# Side-chain changes in an antibody Fv directed at an aminoglycoside acetyltransferase

The target is an aminoglycoside 6'-N-acetyltransferase from Rhodobacterales. Its site spans helices, strands and loops, and mixes acidic residues with nonpolar patches.

Target sequence: MQRQASSGLMYEFRPVTRADYDMLREWLGQAHVTPVWGPPEHEIALIDAEIDGGDCKMHIVAKDGEAFAFIQDWCPHLAGVPHFTDTAQGTRAVDTFLGAPNFLGQGHAKAYVRQYAQSLLDGGAPEVVTDPRLTNPRGIAMFRSAGFVPGAIRPCEDGELVQNMHFRRS

Starting Fv: VH: QVQLKESGPGLVAPSQSLSITCTVSGFSRGKYFNSWIRQPPGKGLEWLGVILFYGTKTYNSAFLSRLSISKDNSKSQVFLKMNSLQTDDTAIYYCVRQYSPDDIVWGAGTTVTVSS VL: DVLMTQTPLSLPVSLGDQASISCRSSQSLVNISGDNLLEWYLQKPGQSPQLLIYKASNRLSGVPDRFSGSGSGTDFTLKINRVEAEDLGLYYCFQSRHKPHTFGGGTKLEIK

Predicted starting complex, target first:
């Protein structure tokens, strides 16, 4: 079990609270986030709706006590999205954005995504999936670097094409 | 433009179940909420519940034991099921979709009458 | 459940009058970001409700500027400066701060 890792490369994942909303709203308004994520008011409304025990589990990512990113996981079967209808029961899907600009370009995203996805597998998920849009080649490259393998390209619920990607036990 | 159309049974006998389908048409971006709201004849609006994009559901506590909301995003449909109908369940039933605080779309509603 | 109390229940007016509708909630509707999660709807006869005001005071695009919303916390007001025939109908306040979401009882704006 890697709980004892203690290296300086471990990322901390803490549940989102309502105290985080001002920070999240600021991050969601940044130029590197807005092409991929929806308007801040919509995303905060979704977070607020899920925060009290919803299926979508949402975390603030921190390193050495400094919060810098958001990551969430959800159940494709419960959400009923068309591009993940053939995933095994218990599969979790992940979405993330790196909020703090001073953490960009340093390899943090692939590292905390790998750590988070591994924790989901360790918790019993048969696989972890993600669905970056084809118009987001940086996101696809980041997930590949984190250990996700590209799968089928399919339309999502709004008709745009997503690159299904899979993180599995080796 | 997003449009919503409810399709229901019209007339239902007491003690039976109600099923209503909301079909969404038009292209809609993002992770939206889908709510059900009803309006009994001559009365106000009553929020029944919501299903969030990721599938989490919340119901009005008055209906919790007999109400079910579900969806099939591959067919762009949202469903309402209500068991153990009584005559005071007679109402217009609306589906509502919300993307953001300023982007809310209502269906035209479907009338359900619960009568012997 | 948050109780939403609207007054008056019926508001008879002449065209051109100012109208004022009150909505009170049993709990504060302010979220941690300072937003009041209170909406105003108009339901014209034979139609589904239409959104007029969101977050207590923001007019939806296309809503005439004779409509204004105000208030915070537990006390909210919708005002119509000069009532026109198209403004007649049922007005509802709605809160989305607390689960379950709840409507006010409605106010019928009608001609004297």
């Amino acid at each position: 079990m890697q709980r004892q890792a203690s290296s300086g490369l471990m990322y901390e994942f803490r549940p989102v609270t309502r105290a985080d909303y001002d920070m999240l709203r600021e991050w969601l308004g940044q130029a590197h986030v807005t092409p991929v994520w929806g308007p801040p008011e919509h995303e905060i409304a979704l977070i607020d709706a899920e925060i009290d025990g919803g299926d979508c589990k949402m975390h603030i990512v921190a390193k050495d006590g400094e919060a810098f990113a958001f990551i969430q996981d959800w159940c494709p079967h419960l959400a009923g999205v068309p591009h993940f209808t053939d995933t095994a029961q218990g599969t979790r899907a992940v979405d993330t954005f790196l909020g703090a600009p001073n953490f960009l370009g340093q390899g943090h995203a692939k590292a905390y995504v790998r750590q988070y996805a591994q924790s989901l597998l360790d918790g019993g998920a048969p696989e972890v999936v993600t669905d970056p849009r084809l118009t987001n080649p940086r996101g696809i490259a980041m997930f590949r670097s984190a250990g996700f393998v590209p799968g089928a390209i399919r339309p999502c619920e709004d008709g745009e094409l997503v690159q299904n990607m899979h993180f599995r036990r080796s | 433009q997003v449009q919503l159309k409810e399709s229901g049974p019209g007339l239902v006998a007491p003690s039976q179940s109600l099923s209503i389908t909301c079909t969404v048409s038009g292209f809609s971006r993002g992770k939206y909420f889908n709510s059900w709201i009803r309006q009994p004849p001559g009365k106000g609006l009553e929020w029944l519940g919501v299903i969030l994009f990721y599938g989490t559901k919340t119901y009005n506590s008055a209906f919790l034991s007999r109400l079910s909301i579900s969806k099939d995003n591959s067919k762009s449909q949202v469903f309402l099921k209500m068991n153990s109908l009584q005559t005071d369940d007679t109402a217009i039933y609306y589906c509502v979709r919300q993307y953001s605080p300023d982007d809310i779309v209502w269906g035209a509603g479907t009338t359900v009458t619960v009568s012997s | 459940d948050v109780l939403m109390t609207q007054t008056p229940l019926s508001l008879p007016v002449s065209l051109g009058d100012q109208a004022s509708i009150s909505c009170r909630s049993s709990q504060s509707l302010v979220n941690i970001s300072g937003d009041n999660l209170l909406e105003w709807y108009l339901q014209k006869p034979g139609q589904s409700p239409q959104l007029l005001i969101y977050k207590a005071s923001n007019r939806l695009s296309g809503v005439p500027d004779r409509f204004s919303g105000s208030g915070s916390g537990t006390d909210f007001t919708l005002k119509i400066n000069r009532v026109e025939a198209e403004d007649l109908g049922l007005y509802y306040c709605f809160q989305s701060r607390h689960k379950p979401h709840t409507f006010g009882g409605g106010t019928k704006l009608e001609i004297k």

Binder residues are marked HC (heavy chain) or LC (light chain) and numbered sequentially along each chain; unmarked residues belong to the target. All structures and binding outcomes are computed, and none is measured in the laboratory.

## HC F33->W / LC L37->K

HC F33, in CDR-H1, rests against L46, while LC L37, in CDR-L1, has no stable contact. Binding-wise, the variant is predicted to be improved, and it becomes the running best. The larger indole covers A45, L46 and A49, and the lysine forms a salt bridge with D48. Either could explain the gain, as the changes come together.

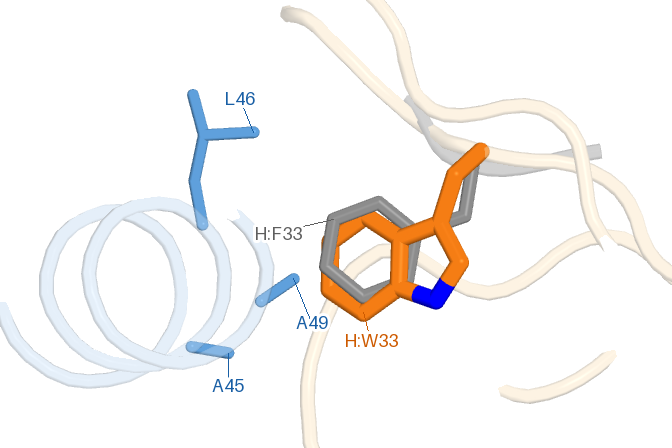
HC F33->W beside A45, L46 and A49, with the old side chain gray, the new one orange and target residues blue. Dashes in these pictures mark polar contacts in a single prediction; some don't hold up in repeat predictions, and the text doesn't count them.

## HC Y32->P

HC Y32, in CDR-H1, makes no lasting contact. The modelled interaction with the target suffers, and the tyrosine stays. Proline adds no contact, and the LC K37 salt bridge disappears. Its constrained backbone may distort the loop.

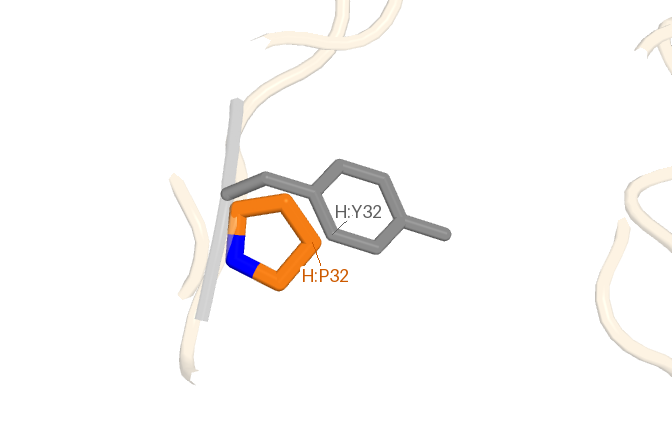
HC Y32->P, with no target residue close enough to draw.

## HC S100->Y

HC S100, in CDR-H3, lies against E41 and H42. Against the target, the variant is predicted to outperform the running best, and it is carried forward. Tyrosine keeps those partners, reaches A45 and hydrogen-bonds to H42 through its backbone, while HC K31 switches its salt bridge from D95 to E43. Broader coverage of the helix probably helps.

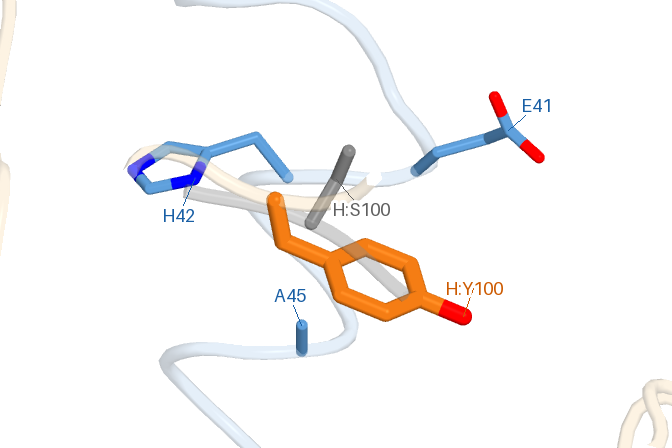
HC S100->Y with E41, H42 and A45.

## HC Y32->P alongside HC Y100

HC Y32 now touches and hydrogen-bonds to E157. The proline variant is flagged as probably looser than the running best in the prediction, and is dropped. It loses the E157 contact, and HC K31 parts from E43. Since proline also hurts where the tyrosine has no partner, altered loop shape is the likelier common cause.

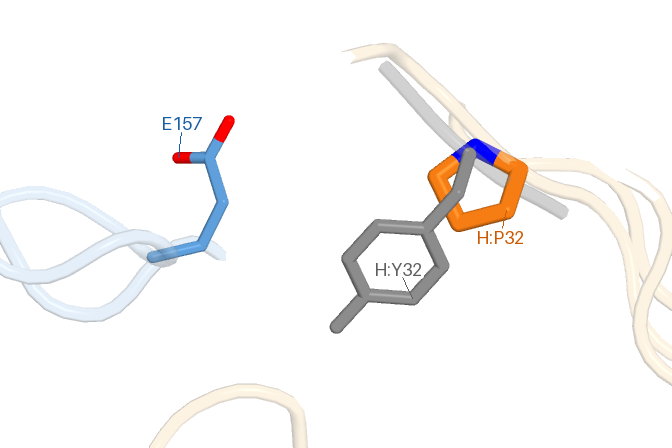
HC Y32->P near E157.

## HC R29->V / HC Y54->R

HC R29, in CDR-H1, currently has no steady partner. HC Y54, in CDR-H2, nestles against L46, C56 and W74, hydrogen-bonds to Q72 and D95, and pairs backbone to backbone with A79. The prediction flags a possible large affinity loss, and neither change is kept. Valine only grazes D158. Arginine retains W74 and forms a salt bridge with D95 but gives up the tyrosine's other contacts, while HC F53 and HC T56 also lose contacts. Charge pairing may not replace the ring's fit, although the valine could share the blame.

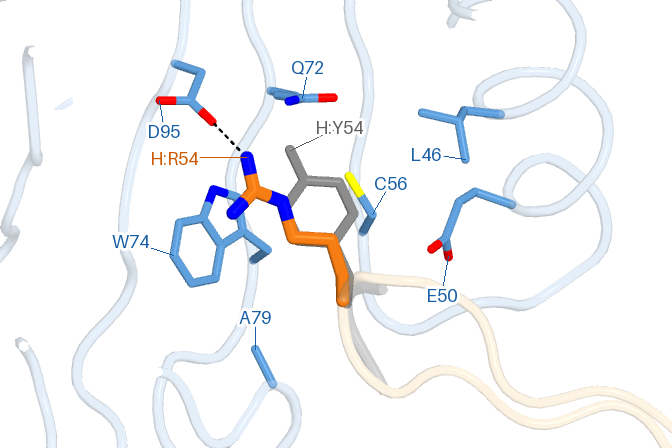
HC Y54->R amid target residues including C56, Q72, W74 and D95.

## HC Y54->H

Here HC Y54, with its ring against W74 and hydrogen bonds to Q72 and D95, is changed alone. Introduced into the binder, histidine gives a computed affinity that is compromised, and it is discarded. It keeps W74 and the A79 backbone bond but loses L46, C56, Q72 and D95. The smaller ring probably cannot reach across the pocket.

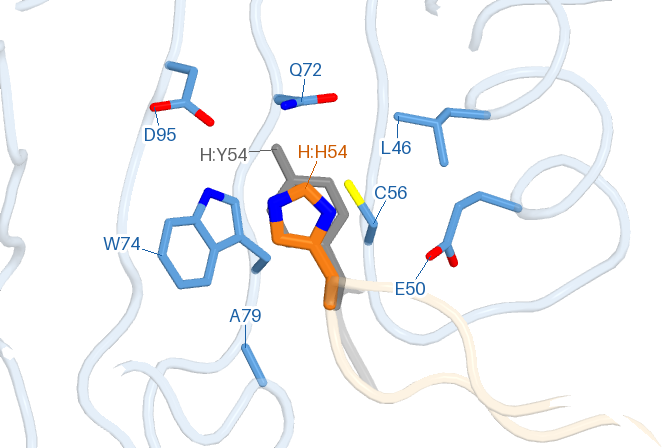
HC Y54->H with surrounding residues including Q72, W74, A79 and D95.

## HC Y54->Q

Glutamine replaces the same tyrosine in the pocket lined by C56, Q72, W74 and D95. Predicted binding is severely impaired, so the tyrosine remains. The variant cannot be placed reliably on the target, leaving its contacts unknown. The milder loss with histidine suggests that an aromatic ring supplies something a flexible amide cannot.

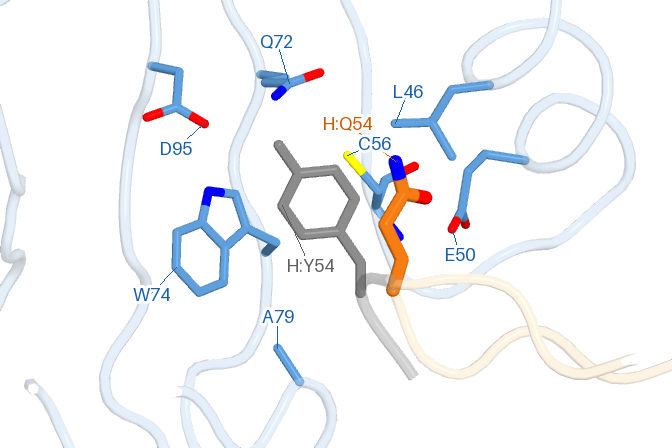
HC Y54->Q laid onto the earlier design's pose, near C56, Q72, W74 and D95.

## LC S33->Y

LC S33, in CDR-L1, hydrogen-bonds to R25. The modelled interaction is essentially unaffected, and the serine is retained. Tyrosine leans on R25 and I44, apparently trading a hydrogen bond for packing of similar worth.

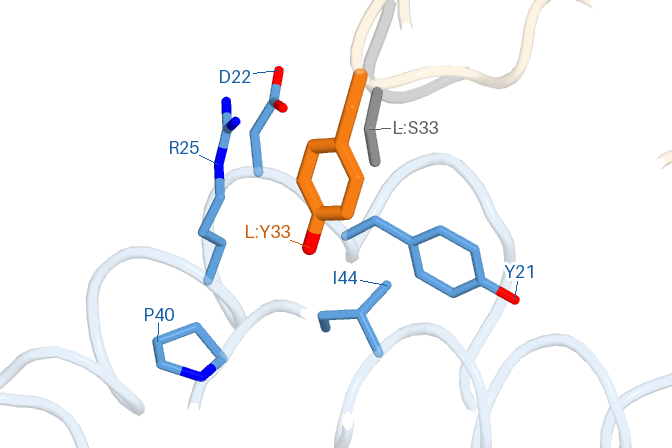
LC S33->Y with Y21, D22, R25, P40 and I44.

## HC K31->I / HC Y99->A

HC K31, in CDR-H1, forms a salt bridge with E43, lies along L46 and bonds through its backbone to H42. HC Y99, in CDR-H3, contacts P39 and H42. Against the target, the variant is predicted to perform far worse than the running best, and is set aside. No dependable binding geometry emerges. Removing the charge, the ring or both could be responsible.

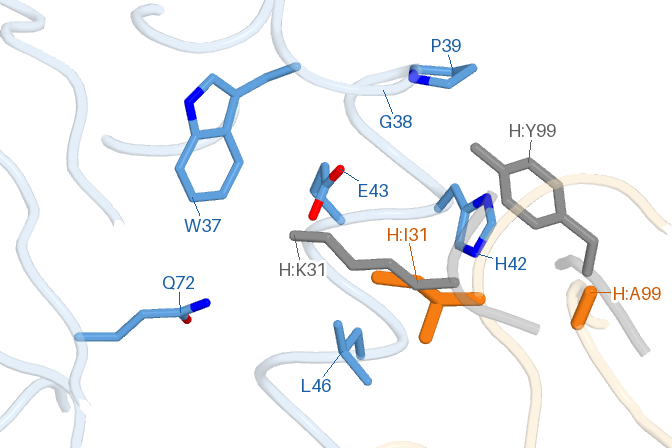
HC K31->I / HC Y99->A near residues including P39, H42, E43 and L46.

## HC K31->Q

This design changes only HC K31, the partner of H42, E43 and L46. It is flagged as probably much looser in the prediction, and is not kept. Glutamine holds on to L46 alone, and HC Y54 loses its hydrogen bond to D95. A neutral amide appears to be a poor substitute for a positive charge on this acidic surface.

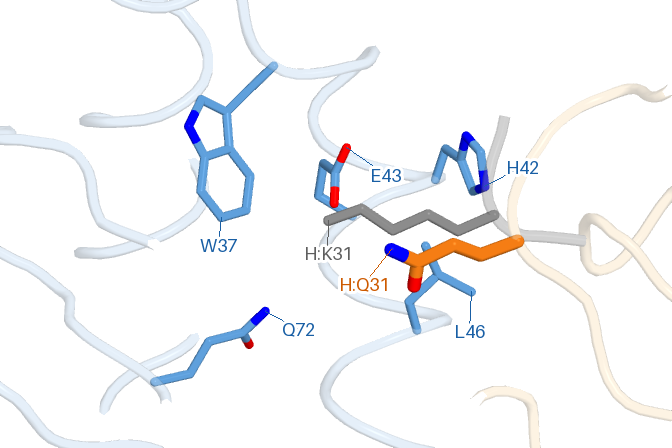
HC K31->Q with W37, H42, E43, L46 and Q72.

## LC N31->D

LC N31, in CDR-L1, has no persistent contact with the target. The prediction flags a possible affinity gain, and this design becomes the running best. Aspartate makes no steady contact either. Elsewhere HC F27 meets D158, while HC W33, HC Y54 and HC Y99 shed some packing. The contacts do not explain the gain.

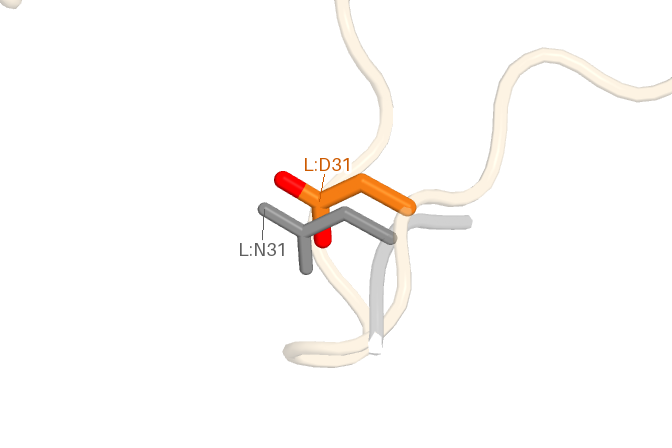
LC N31->D, with no target residue near enough to be shown.

## HC Y99->Q / LC I32->K

HC Y99 sits against H42, and LC I32, in CDR-L1, against R18 and Y21. Introduced together, the changes give an expected affinity that is heavily compromised, and both are rejected. Glutamine merely brushes L46, while lysine keeps R18 but loses Y21. Lost ring packing and a positive charge beside R18 are plausible causes that this design cannot separate.

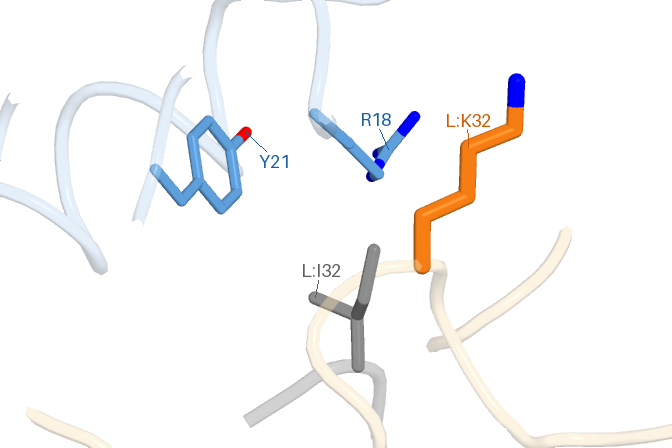
LC I32->K beside R18 and Y21.

## HC L52->H

HC L52, in CDR-H2, covers A49 and E50. Binding-wise, the variant is predicted to be about unchanged, and the leucine stays. Histidine touches only A49 and HC K31 loses its salt bridge, but aromatic binder residues gain packing at P39 and H42. These shifts may cancel out.

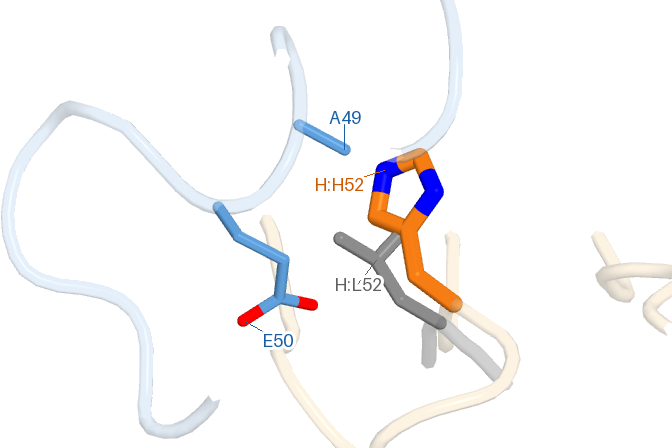
HC L52->H with A49 and E50.

## HC W33->Q

HC W33 lies over A45 and L46. The computed interaction suffers greatly, so the tryptophan is retained. Glutamine finds no stable partner, and HC K31 and HC Y99 both lose H42. This nonpolar helix face seems to need a broad hydrophobic side chain, which may also steady neighboring contacts.

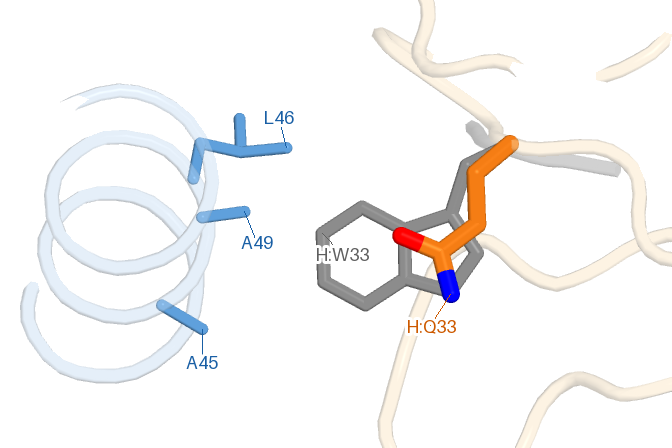
HC W33->Q with A45, L46 and A49.

## HC K31->T

HC K31 still engages H42, E43 and L46. Against the target, the threonine variant is predicted to fare far worse than the running best, and is not adopted. It preserves the H42 backbone bond and L46 packing but not the E43 salt bridge, and CDR-H3 contacts rearrange. As with glutamine and isoleucine, losing the long, positive side chain is a likely cause. The bridge itself may not be the whole reason, since HC L52->H loses it without evident cost.

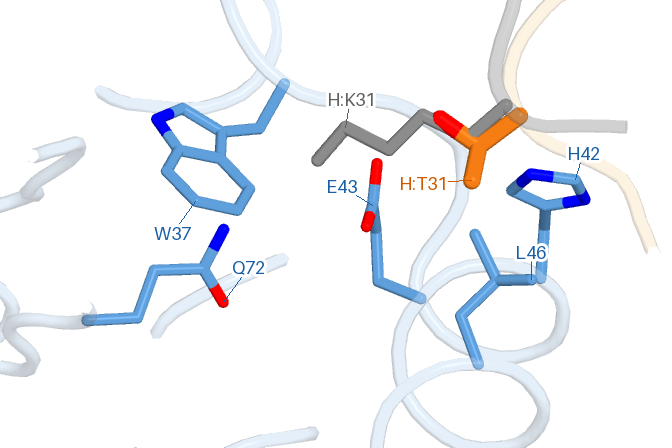
HC K31->T with W37, H42, E43, L46 and Q72.

## HC F33->W / HC S100->Y / LC N31->D / LC L37->K

The best design overall carries these changes and is predicted to bind far better than the starting Fv, with a confidently modelled interface.

Final Fv: VH: QVQLKESGPGLVAPSQSLSITCTVSGFSRGKYWNSWIRQPPGKGLEWLGVILFYGTKTYNSAFLSRLSISKDNSKSQVFLKMNSLQTDDTAIYYCVRQYYPDDIVWGAGTTVTVSS VL: DVLMTQTPLSLPVSLGDQASISCRSSQSLVDISGDNKLEWYLQKPGQSPQLLIYKASNRLSGVPDRFSGSGSGTDFTLKINRVEAEDLGLYYCFQSRHKPHTFGGGTKLEIK

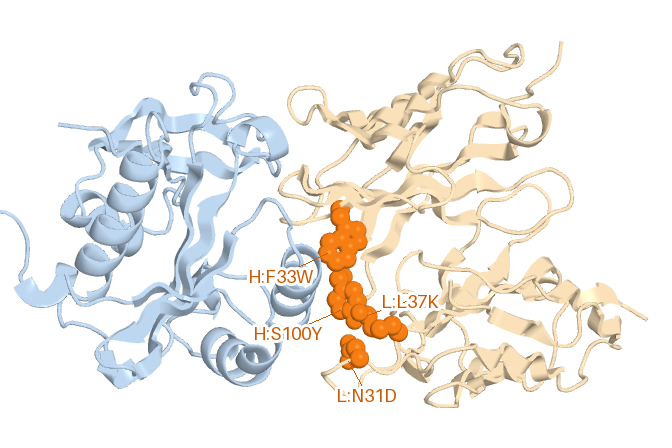
The final complex, with the target pale blue, the binder pale orange and side chains that differ from the start as orange spheres.

The predictions favor an interface carried mainly by the heavy chain. Along the target's helix, they favor lysine at HC 31 near E43, tryptophan at HC 33 over A45 and L46, and tyrosine at HC 100 against E41 and A45. At HC 54 they favor tyrosine, which combines ring packing against C56 and W74 with hydrogen bonds to Q72 and D95. Aspartate at LC 31 helps for unclear reasons. Support for HC Y99, LC I32 and LC K37 comes only from paired changes, and the LC K37 salt bridge is absent from the final model. HC 52 tolerates histidine, and LC 33 tolerates tyrosine. The predictions disfavor proline at HC 32, neutral replacements at HC 31, and giving up the large aromatic side chains at HC 33 and HC 54.